The target was a DUF503 domain-containing protein from Bacillota.

Target sequence: MVVGVCRLQLRLPETFSLKDKRRIIKSLQDKIKARFNLSVAEVAFQEEKDLSELALAAVGTARDPVHRMFMKSLELVENDGRGEVLGVEVEWR

Starting nanobody, numbered sequentially rather than by an antibody scheme: QVQLVESGGGLVQPGGSLRLSCAASGSILRVLSMGWYRQAPGKQRELVAHITSLGVTNYADSVKGRFTISRDNAKNTVYLQMNSLKPEDTAVYYCNEKTYDTDPSYDTYNILYDSWGQGTQVTVSS

Predicted complex (target, then binder):
Amino acid sequence: MVVGVCRLQLRLPETFSLKDKRRIIKSLQDKIKARFNLSVAEVAFQEEKDLSELALAAVGTARDPVHRMFMKSLELVENDGRGEVLGVEVEWR
Amino acid sequence: QVQLVESGGGLVQPGGSLRLSCAASGSILRVLSMGWYRQAPGKQRELVAHITSLGVTNYADSVKGRFTISRDNAKNTVYLQMNSLKPEDTAVYYCNEKTYDTDPSYDTYNILYDSWGQGTQVTVSS
Repeated sequence: MVVGVCRLQLRLPETFSLKDKRRIIKSLQDKIKARFNLSVAEVAFQEEKDLSELALAAVGTARDPVHRMFMKSLELVENDGRGEVLGVEVEWR
Repeated sequence: QVQLVESGGGLVQPGGSLRLSCAASGSILRVLSMGWYRQAPGKQRELVAHITSLGVTNYADSVKGRFTISRDNAKNTVYLQMNSLKPEDTAVYYCNEKTYDTDPSYDTYNILYDSWGQGTQVTVSS
């Protein structure tokens, strides 16, 4: 059994309001959950208009299937185009 | 090692145009995106333009409508067409490539990597 956690750090344009950021972050979470069996939450920078950290998590029997979901989620977020990915951390338990 | 080689900088009058090129070689990780950043003296490095692996583009507000990012996948090269140049566009322009490690066998803390070129000077002056 493995448990995977992926943390995505994002920057949004400084011209966005906090309300705009929250709408975009909610949209990204919904897109990820629509495509993948992942738990998704904003875990840091909730009150910052230009930053966010999303955590993705799943349990599996092996790392490879969970890791593929994280990589596809990373690509989904980057190709959305409304934010810049600044960092990606993956941890296994 | 990833190497990024910029070219096309120079001195140009206000209202002029330049085309920057950045050729990438030695990339062994999966490419997430490429972009152009700039840094003027005494200022922080800032994003100018960004293009993803699927061709999605993003621009700084200060350059929208004047600058165009594009890529040639066959040459592993990204371009920045800069039109209607202004004195405030004067800066060193850096090419950036973001890559990520797809190997799940490591207990990895950070899998995203930035590679940077050495920069090319753009000067907009009379």

All structures and binding outcomes described here came from a prediction model, not from measurement.

The first trial changed the nanobody's aspartate 114 to threonine, at a CDR3 position with no steady hold on the target. What this did, basically, was boost predicted binding, and the variant became the parent sequence. Thr114 made no steady contact either, but the nanobody's Lys98 switched its salt bridge from target Glu84 to Glu78 and hydrogen-bonded to the backbone of target Val85. Removing a nearby negative charge may have let the lysine settle differently.

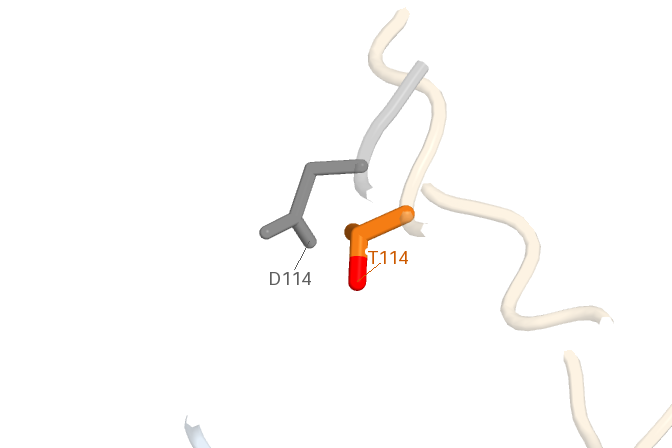
Aspartate 114 to threonine, with the old side chain gray and the new one orange; target residues, blue in these close-ups, are too distant to appear. These views use one predicted model apiece and draw its polar contacts as dashes; the text counts only contacts that most of the models share.

Next, in CDR1, came serine 33 to methionine. The serine lay against Glu78 on a target helix and hydrogen-bonded to it. The mutant was predicted to bind far less avidly than the parent sequence, and the model could not place it reliably. Methionine cannot replace the hydroxyl's hydrogen bond, and its length probably crowded a tight spot.

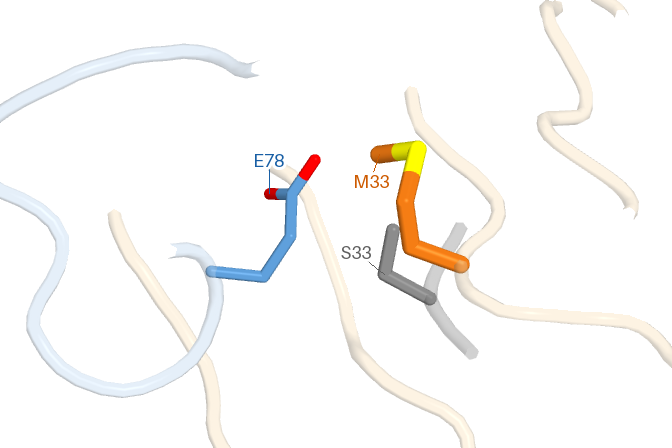
Serine 33 to methionine, with target Glu78.

Two CDR3 replacements followed, tyrosine 100 to phenylalanine and leucine 112 to phenylalanine. The tyrosine rested on target Met71 and Glu75, hydrogen-bonding to the latter, while the leucine met Val85 and Val88 on a target strand. From what the model said, the pair likely diminished binding. Phe100 kept only Met71, whereas Phe112 spread over target Leu74 and the stretch from Val85 to Val88. Wider contact was not necessarily a better fit, though this trial alone could not apportion blame.

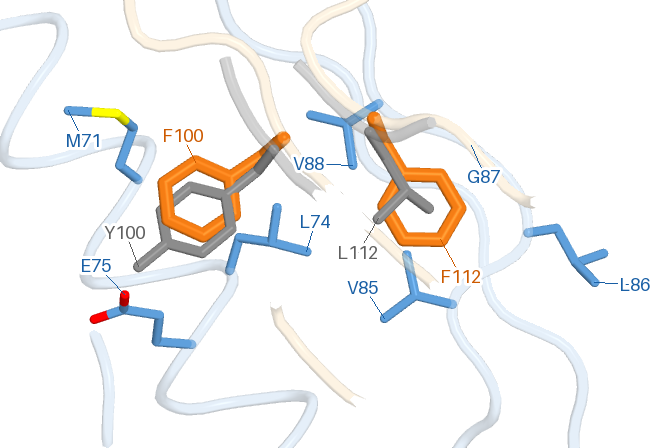
Tyrosine 100 and leucine 112, each to phenylalanine, with target Met71, Leu74, Glu75 and Val85 through Val88.

Leucine 32 to valine was then paired with leucine 112 to asparagine. In CDR1, Leu32 leaned on target Leu74, Glu75 and Glu78, while Leu112 covered the two strand valines. Together these sharply reduced predicted binding, and no convincing complex emerged. Valine shortened one hydrophobic contact and asparagine made the other polar, so either could have been responsible.

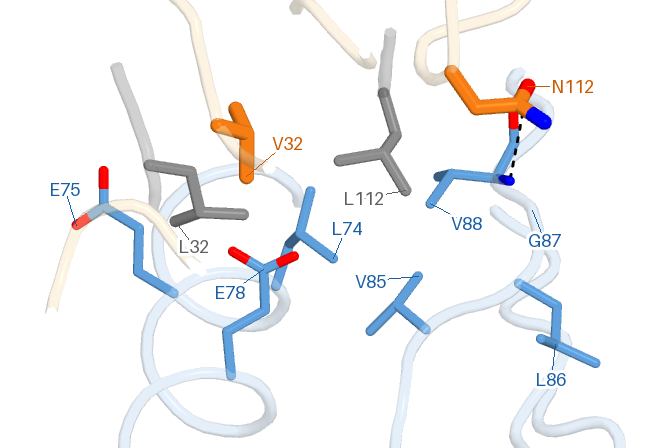
Leucine 32 to valine and leucine 112 to asparagine, with target Leu74, Glu75, Glu78 and Val85 through Val88.

Another trial combined threonine 52 to asparagine with threonine 108 to alanine. Thr52, in CDR2, touched target Glu78 and Asn79 and hydrogen-bonded to Asn79; Thr108, in CDR3, rested on target Glu89. The mutant was expected to bind less avidly than the parent sequence. Asn52 kept the hydrogen bond but left Glu78, and Ala108 only grazed target Val90 and Glu91. Thinner packing at either site might have mattered, but the two were not separated.

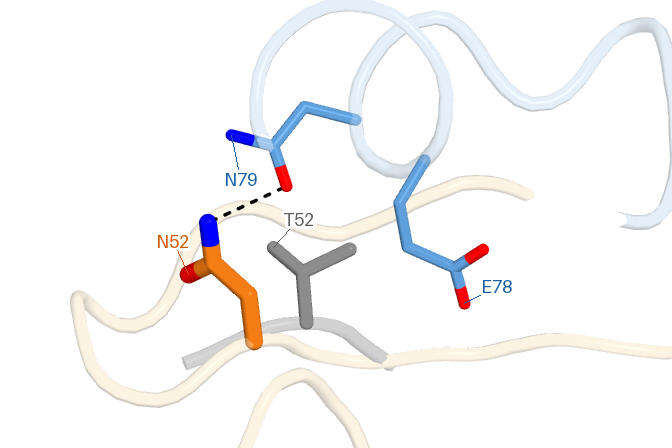
Threonine 52 to asparagine, with target Glu78 and Asn79.

Tyrosine 106 to isoleucine altered a CDR3 residue whose backbone hydrogen-bonded to target Arg63. According to the model, it likely had little effect on binding, and the parent sequence stayed. Ile106 only brushed the arginine, which suggested that neither the ring nor that hydrogen bond was essential.

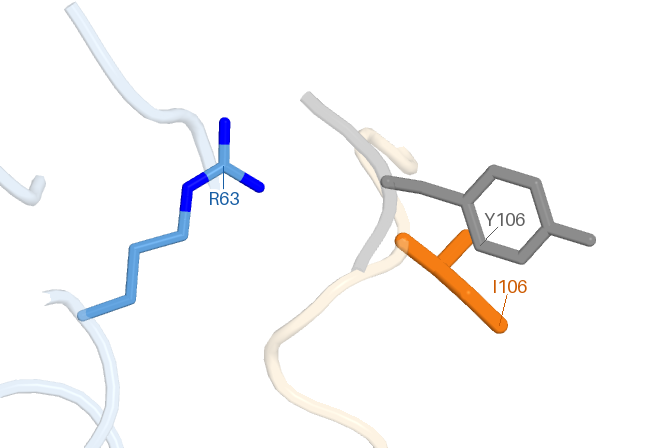
Tyrosine 106 to isoleucine, with target Arg63.

Tyrosine 106 to histidine came next, together with tyrosine 109 to tryptophan. While Tyr106 reached Arg63, Tyr109 lay against target His67, Val90 and Trp92, hydrogen-bonded to His67 and Trp92, and paired backbones with Val90. The replacements basically left predicted binding as it was. His106 had no steady contact, and Trp109 only skimmed target Val88 and Glu89. The contacts did not explain why so much could be lost so cheaply.

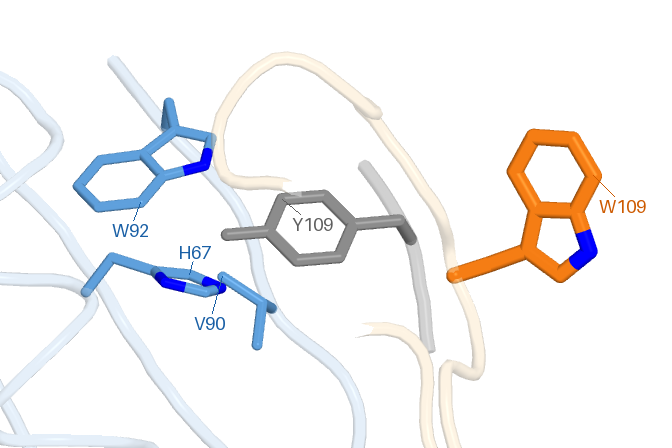
Tyrosine 109 to tryptophan, with target His67, Val90 and Trp92.

Back in CDR1, leucine 32 to isoleucine reshaped the side chain lying on target Leu74, Glu75 and Glu78. This mutant was predicted to bind less avidly than the parent sequence. Ile32 kept Leu74 and Glu78 but lost Glu75, and the nanobody's Tyr100 also stopped packing against that glutamate. Branching next to the backbone, which isoleucine shares with the valine tried earlier, probably suited this helix surface poorly.

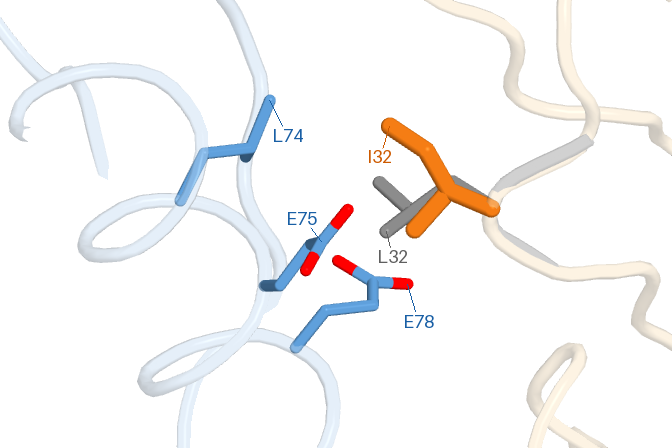
Leucine 32 to isoleucine, with target Leu74, Glu75 and Glu78.

One position earlier, valine 31 to isoleucine enlarged a residue with no regular target contact. The model indicated that this likely diminished binding. Ile31 also stayed clear of the target, but the nanobody's Asp101 and Ile111 both lost touch with target His67. The extra carbon may have nudged the loops, although no direct contact accounted for the result.

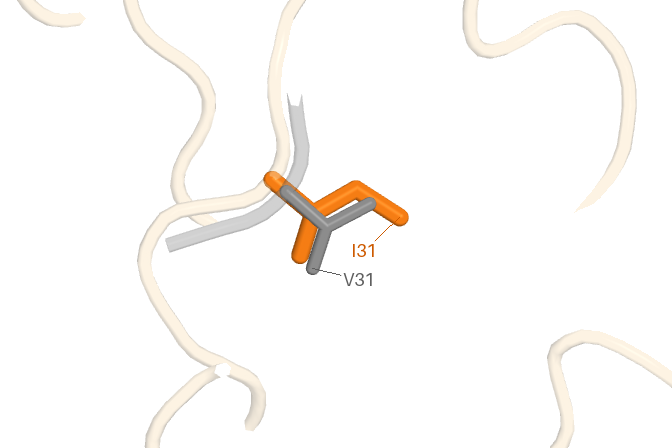
Valine 31 to isoleucine, with no target residue near enough to draw.

Tyrosine 100 to phenylalanine was then tried alone, removing the hydroxyl from the ring that lay on target Met71 and hydrogen-bonded to Glu75. Predicted binding was essentially unchanged, and the tyrosine stayed. Phe100 covered target Met71, Leu74 and Glu75, while the nanobody's Arg30 formed a salt bridge with Glu75. The hydroxyl thus seemed dispensable, which pointed to Phe112, alone or in combination, as the trouble in the earlier pair.

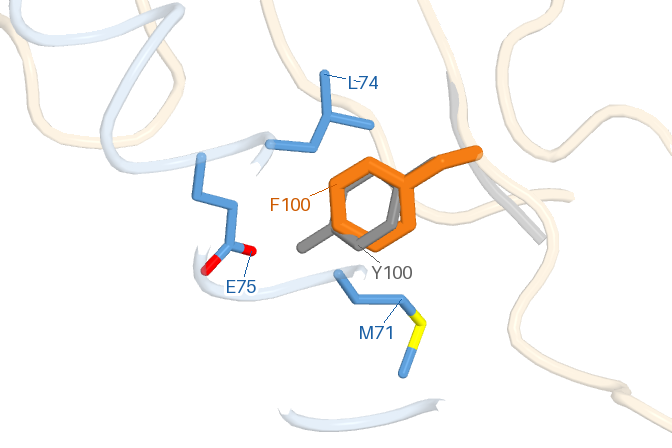
Tyrosine 100 to phenylalanine, with target Met71, Leu74 and Glu75.

Tyrosine 109 to glutamate put an acid in place of the ring nestled against target His67, Val90 and Trp92. The mutant was expected to bind about as well as the parent sequence and was not carried forward. Glu109 made only glancing contact with target Val88, Glu89 and Val90, but the backbone of the nanobody's Pro104 gained a hydrogen bond to Trp92. The loop may have compensated by rearranging.

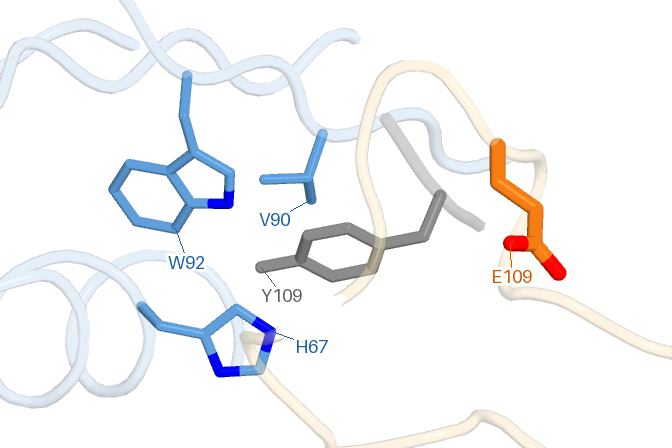
Tyrosine 109 to glutamate, with target His67, Val90 and Trp92.

Isoleucine 111 to methionine changed a CDR3 residue wedged between the target's helix residues His67, Phe70 and Met71 and its strand residues Val88 and Val90, with its backbone bonded to Val88. From what the model said, this likely enhanced binding, and it became the parent sequence. Met111 retained all those contacts and also reached target Leu74. A longer, more flexible side chain probably filled this hydrophobic groove more completely.

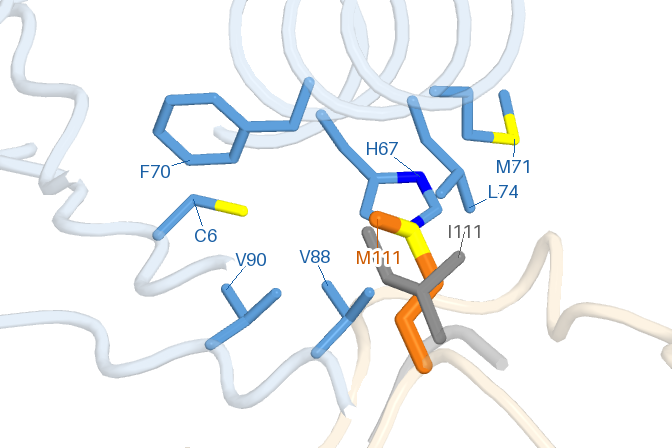
Isoleucine 111 to methionine, with target Cys6, His67, Phe70, Met71, Leu74, Val88 and Val90.

Aspartate 107 to asparagine neutralized a CDR3 residue that formed a salt bridge with target Arg63 and paired backbones with Trp92. This basically left predicted binding where it was, and the aspartate stayed. Asn107 hydrogen-bonded to the arginine and kept the backbone pairing, so a neutral polar partner appeared sufficient.

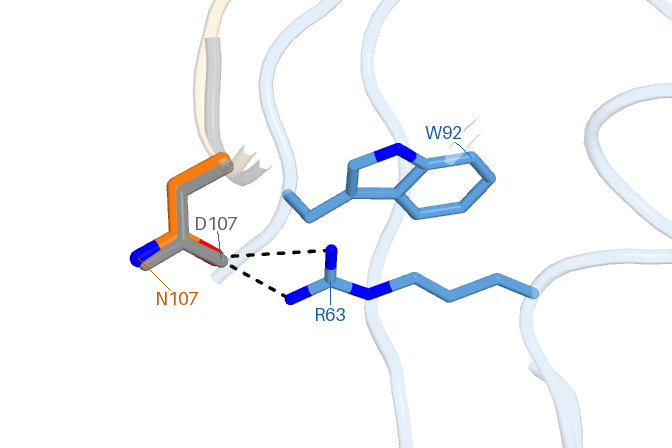
Aspartate 107 to asparagine, with target Arg63 and Trp92.

In CDR2, histidine 50 to asparagine accompanied threonine 52 to lysine. The histidine grazed target Glu78, and the threonine touched Glu78 and hydrogen-bonded to Asn79. The mutant was predicted to bind much as the parent sequence did and was set aside. Asn50 had no steady contact, while Lys52 lay against both target residues without the hydrogen bond. New hydrogen bonds to Asn79 from the nanobody's Ser53 and Leu54 backbone may have made up the difference.

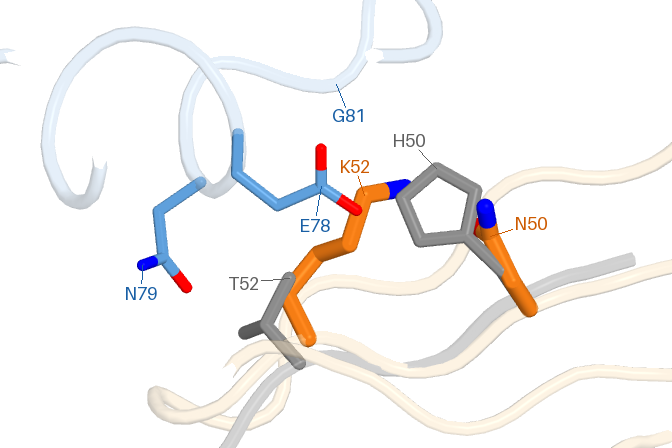
Histidine 50 to asparagine and threonine 52 to lysine, with target Glu78, Asn79 and Gly81.

Tyrosine 109 to aspartate revisited the ring held against target His67, Val90 and Trp92. By the model's account, it likely diminished binding severely. Asp109 hardly touched target Val88 and Glu89, and the nanobody's Thr102, Pro104 and Met111 lost their packing on target Met71, Trp92 and Phe70, respectively. Since glutamate had been tolerated, albeit before Met111 was introduced, neither charge nor loss of the ring was a sufficient explanation. Perhaps aspartate's short side chain disturbed the backbone's alignment with the target strand.

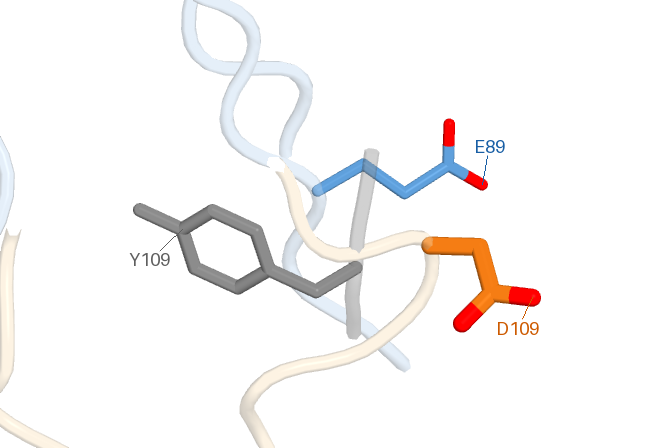
Tyrosine 109 to aspartate, with the old binder laid onto the new pose and target Glu89 drawn.

The next trial joined tyrosine 109 to aspartate with aspartate 107 to leucine, altering both the ring beside target His67 and the salt bridge to Arg63. The result was a steep drop in predicted binding. Both new residues merely skimmed the target strand, and their backbone bonds to Val90 and Trp92 were gone. Asp109 had already done large damage alone, so the leucine's share remained unknown.

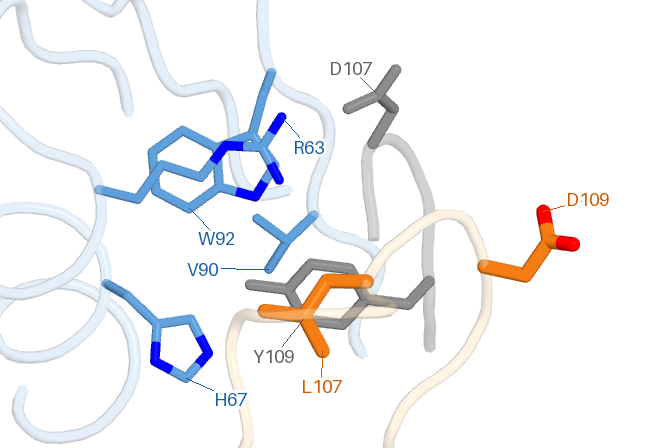
Aspartate 107 to leucine and tyrosine 109 to aspartate, with target Arg63, His67, Val90 and Trp92.

Tyrosine 106 to glutamate was then combined with threonine 108 to serine. The tyrosine's backbone bonded to target Arg63, and the threonine rested on target Glu89. This mutant was expected to bind more avidly than the parent sequence, and it took over that role. Glu106 kept the backbone bond, while Ser108 only brushed target Val90 and Glu91. An acid near Arg63 may have been favorable, but no new salt bridge appeared, and neither replacement could be credited alone.

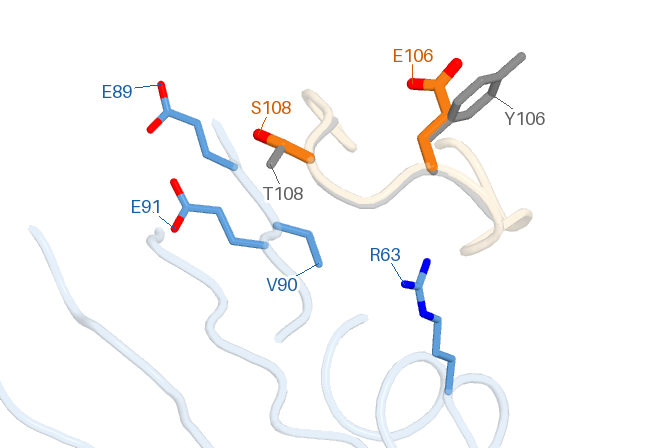
Tyrosine 106 to glutamate and threonine 108 to serine, with target Arg63, Glu89, Val90 and Glu91.

Threonine 102 to phenylalanine enlarged a CDR3 residue resting on target Met71. From what the model said, it likely weakened binding greatly. Phe102 lay on target His67 instead, and far away the nanobody's framework residues Gln44 and Arg45 lost their contacts with target Glu14 and Glu84. The ring probably did not fit and tilted the whole nanobody.

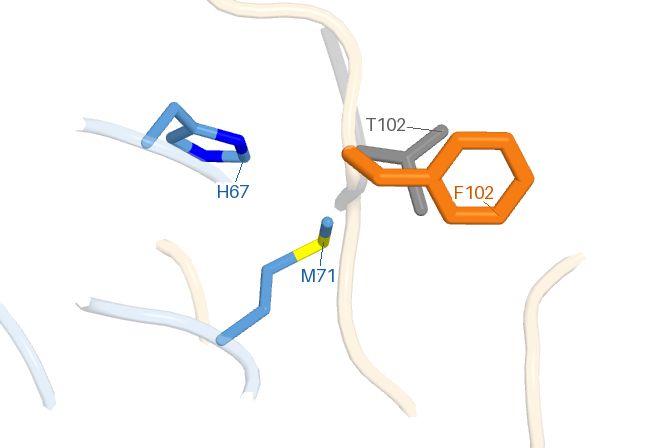
Threonine 102 to phenylalanine, with target His67 and Met71.

The best design overall therefore carried aspartate 114 to threonine, isoleucine 111 to methionine, tyrosine 106 to glutamate and threonine 108 to serine. It was predicted to bind far better than the starting nanobody, with a confidently modelled interface.

Final sequence: QVQLVESGGGLVQPGGSLRLSCAASGSILRVLSMGWYRQAPGKQRELVAHITSLGVTNYADSVKGRFTISRDNAKNTVYLQMNSLKPEDTAVYYCNEKTYDTDPSEDSYNMLYTSWGQGTQVTVSS

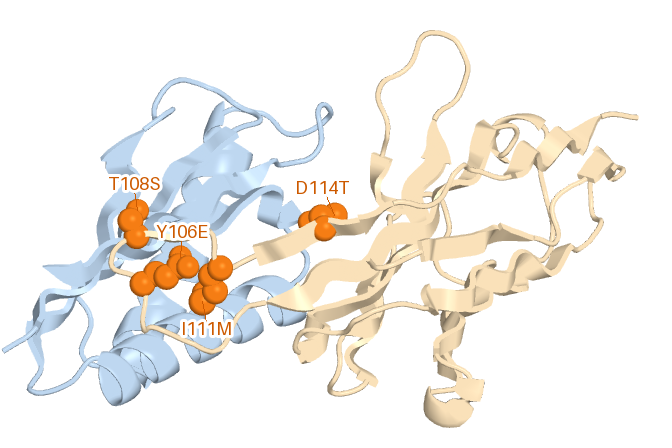
The final complex, with the target pale blue, the nanobody pale orange and the side chains that differ from the start as orange spheres.

What the predictions favored against this target was a CDR3 that paired its backbone with the target strand at Val88, Val90 and Trp92 and filled the groove beside it. That called for a flexible hydrophobic methionine at nanobody position 111, leucine at 112, and an acid or amide at 107 facing target Arg63. Tyrosine at 109 made extensive contacts, though tryptophan and glutamate were tolerated. Along the target helix from Met71 to Asn79, the model favored an aromatic ring at nanobody position 100, small threonine at 102, leucine at 32, and serine at 33 bonding to target Glu78. Threonine was preferred to aspartate at 114, and glutamate at 106 with serine at 108 helped as a pair.

The predictions argued most strongly against bulk at nanobody positions 33 and 102 and aspartate at 109. They also disfavored isoleucine at 31 or 32 and the combinations that replaced Leu112 with a ring or a polar side chain.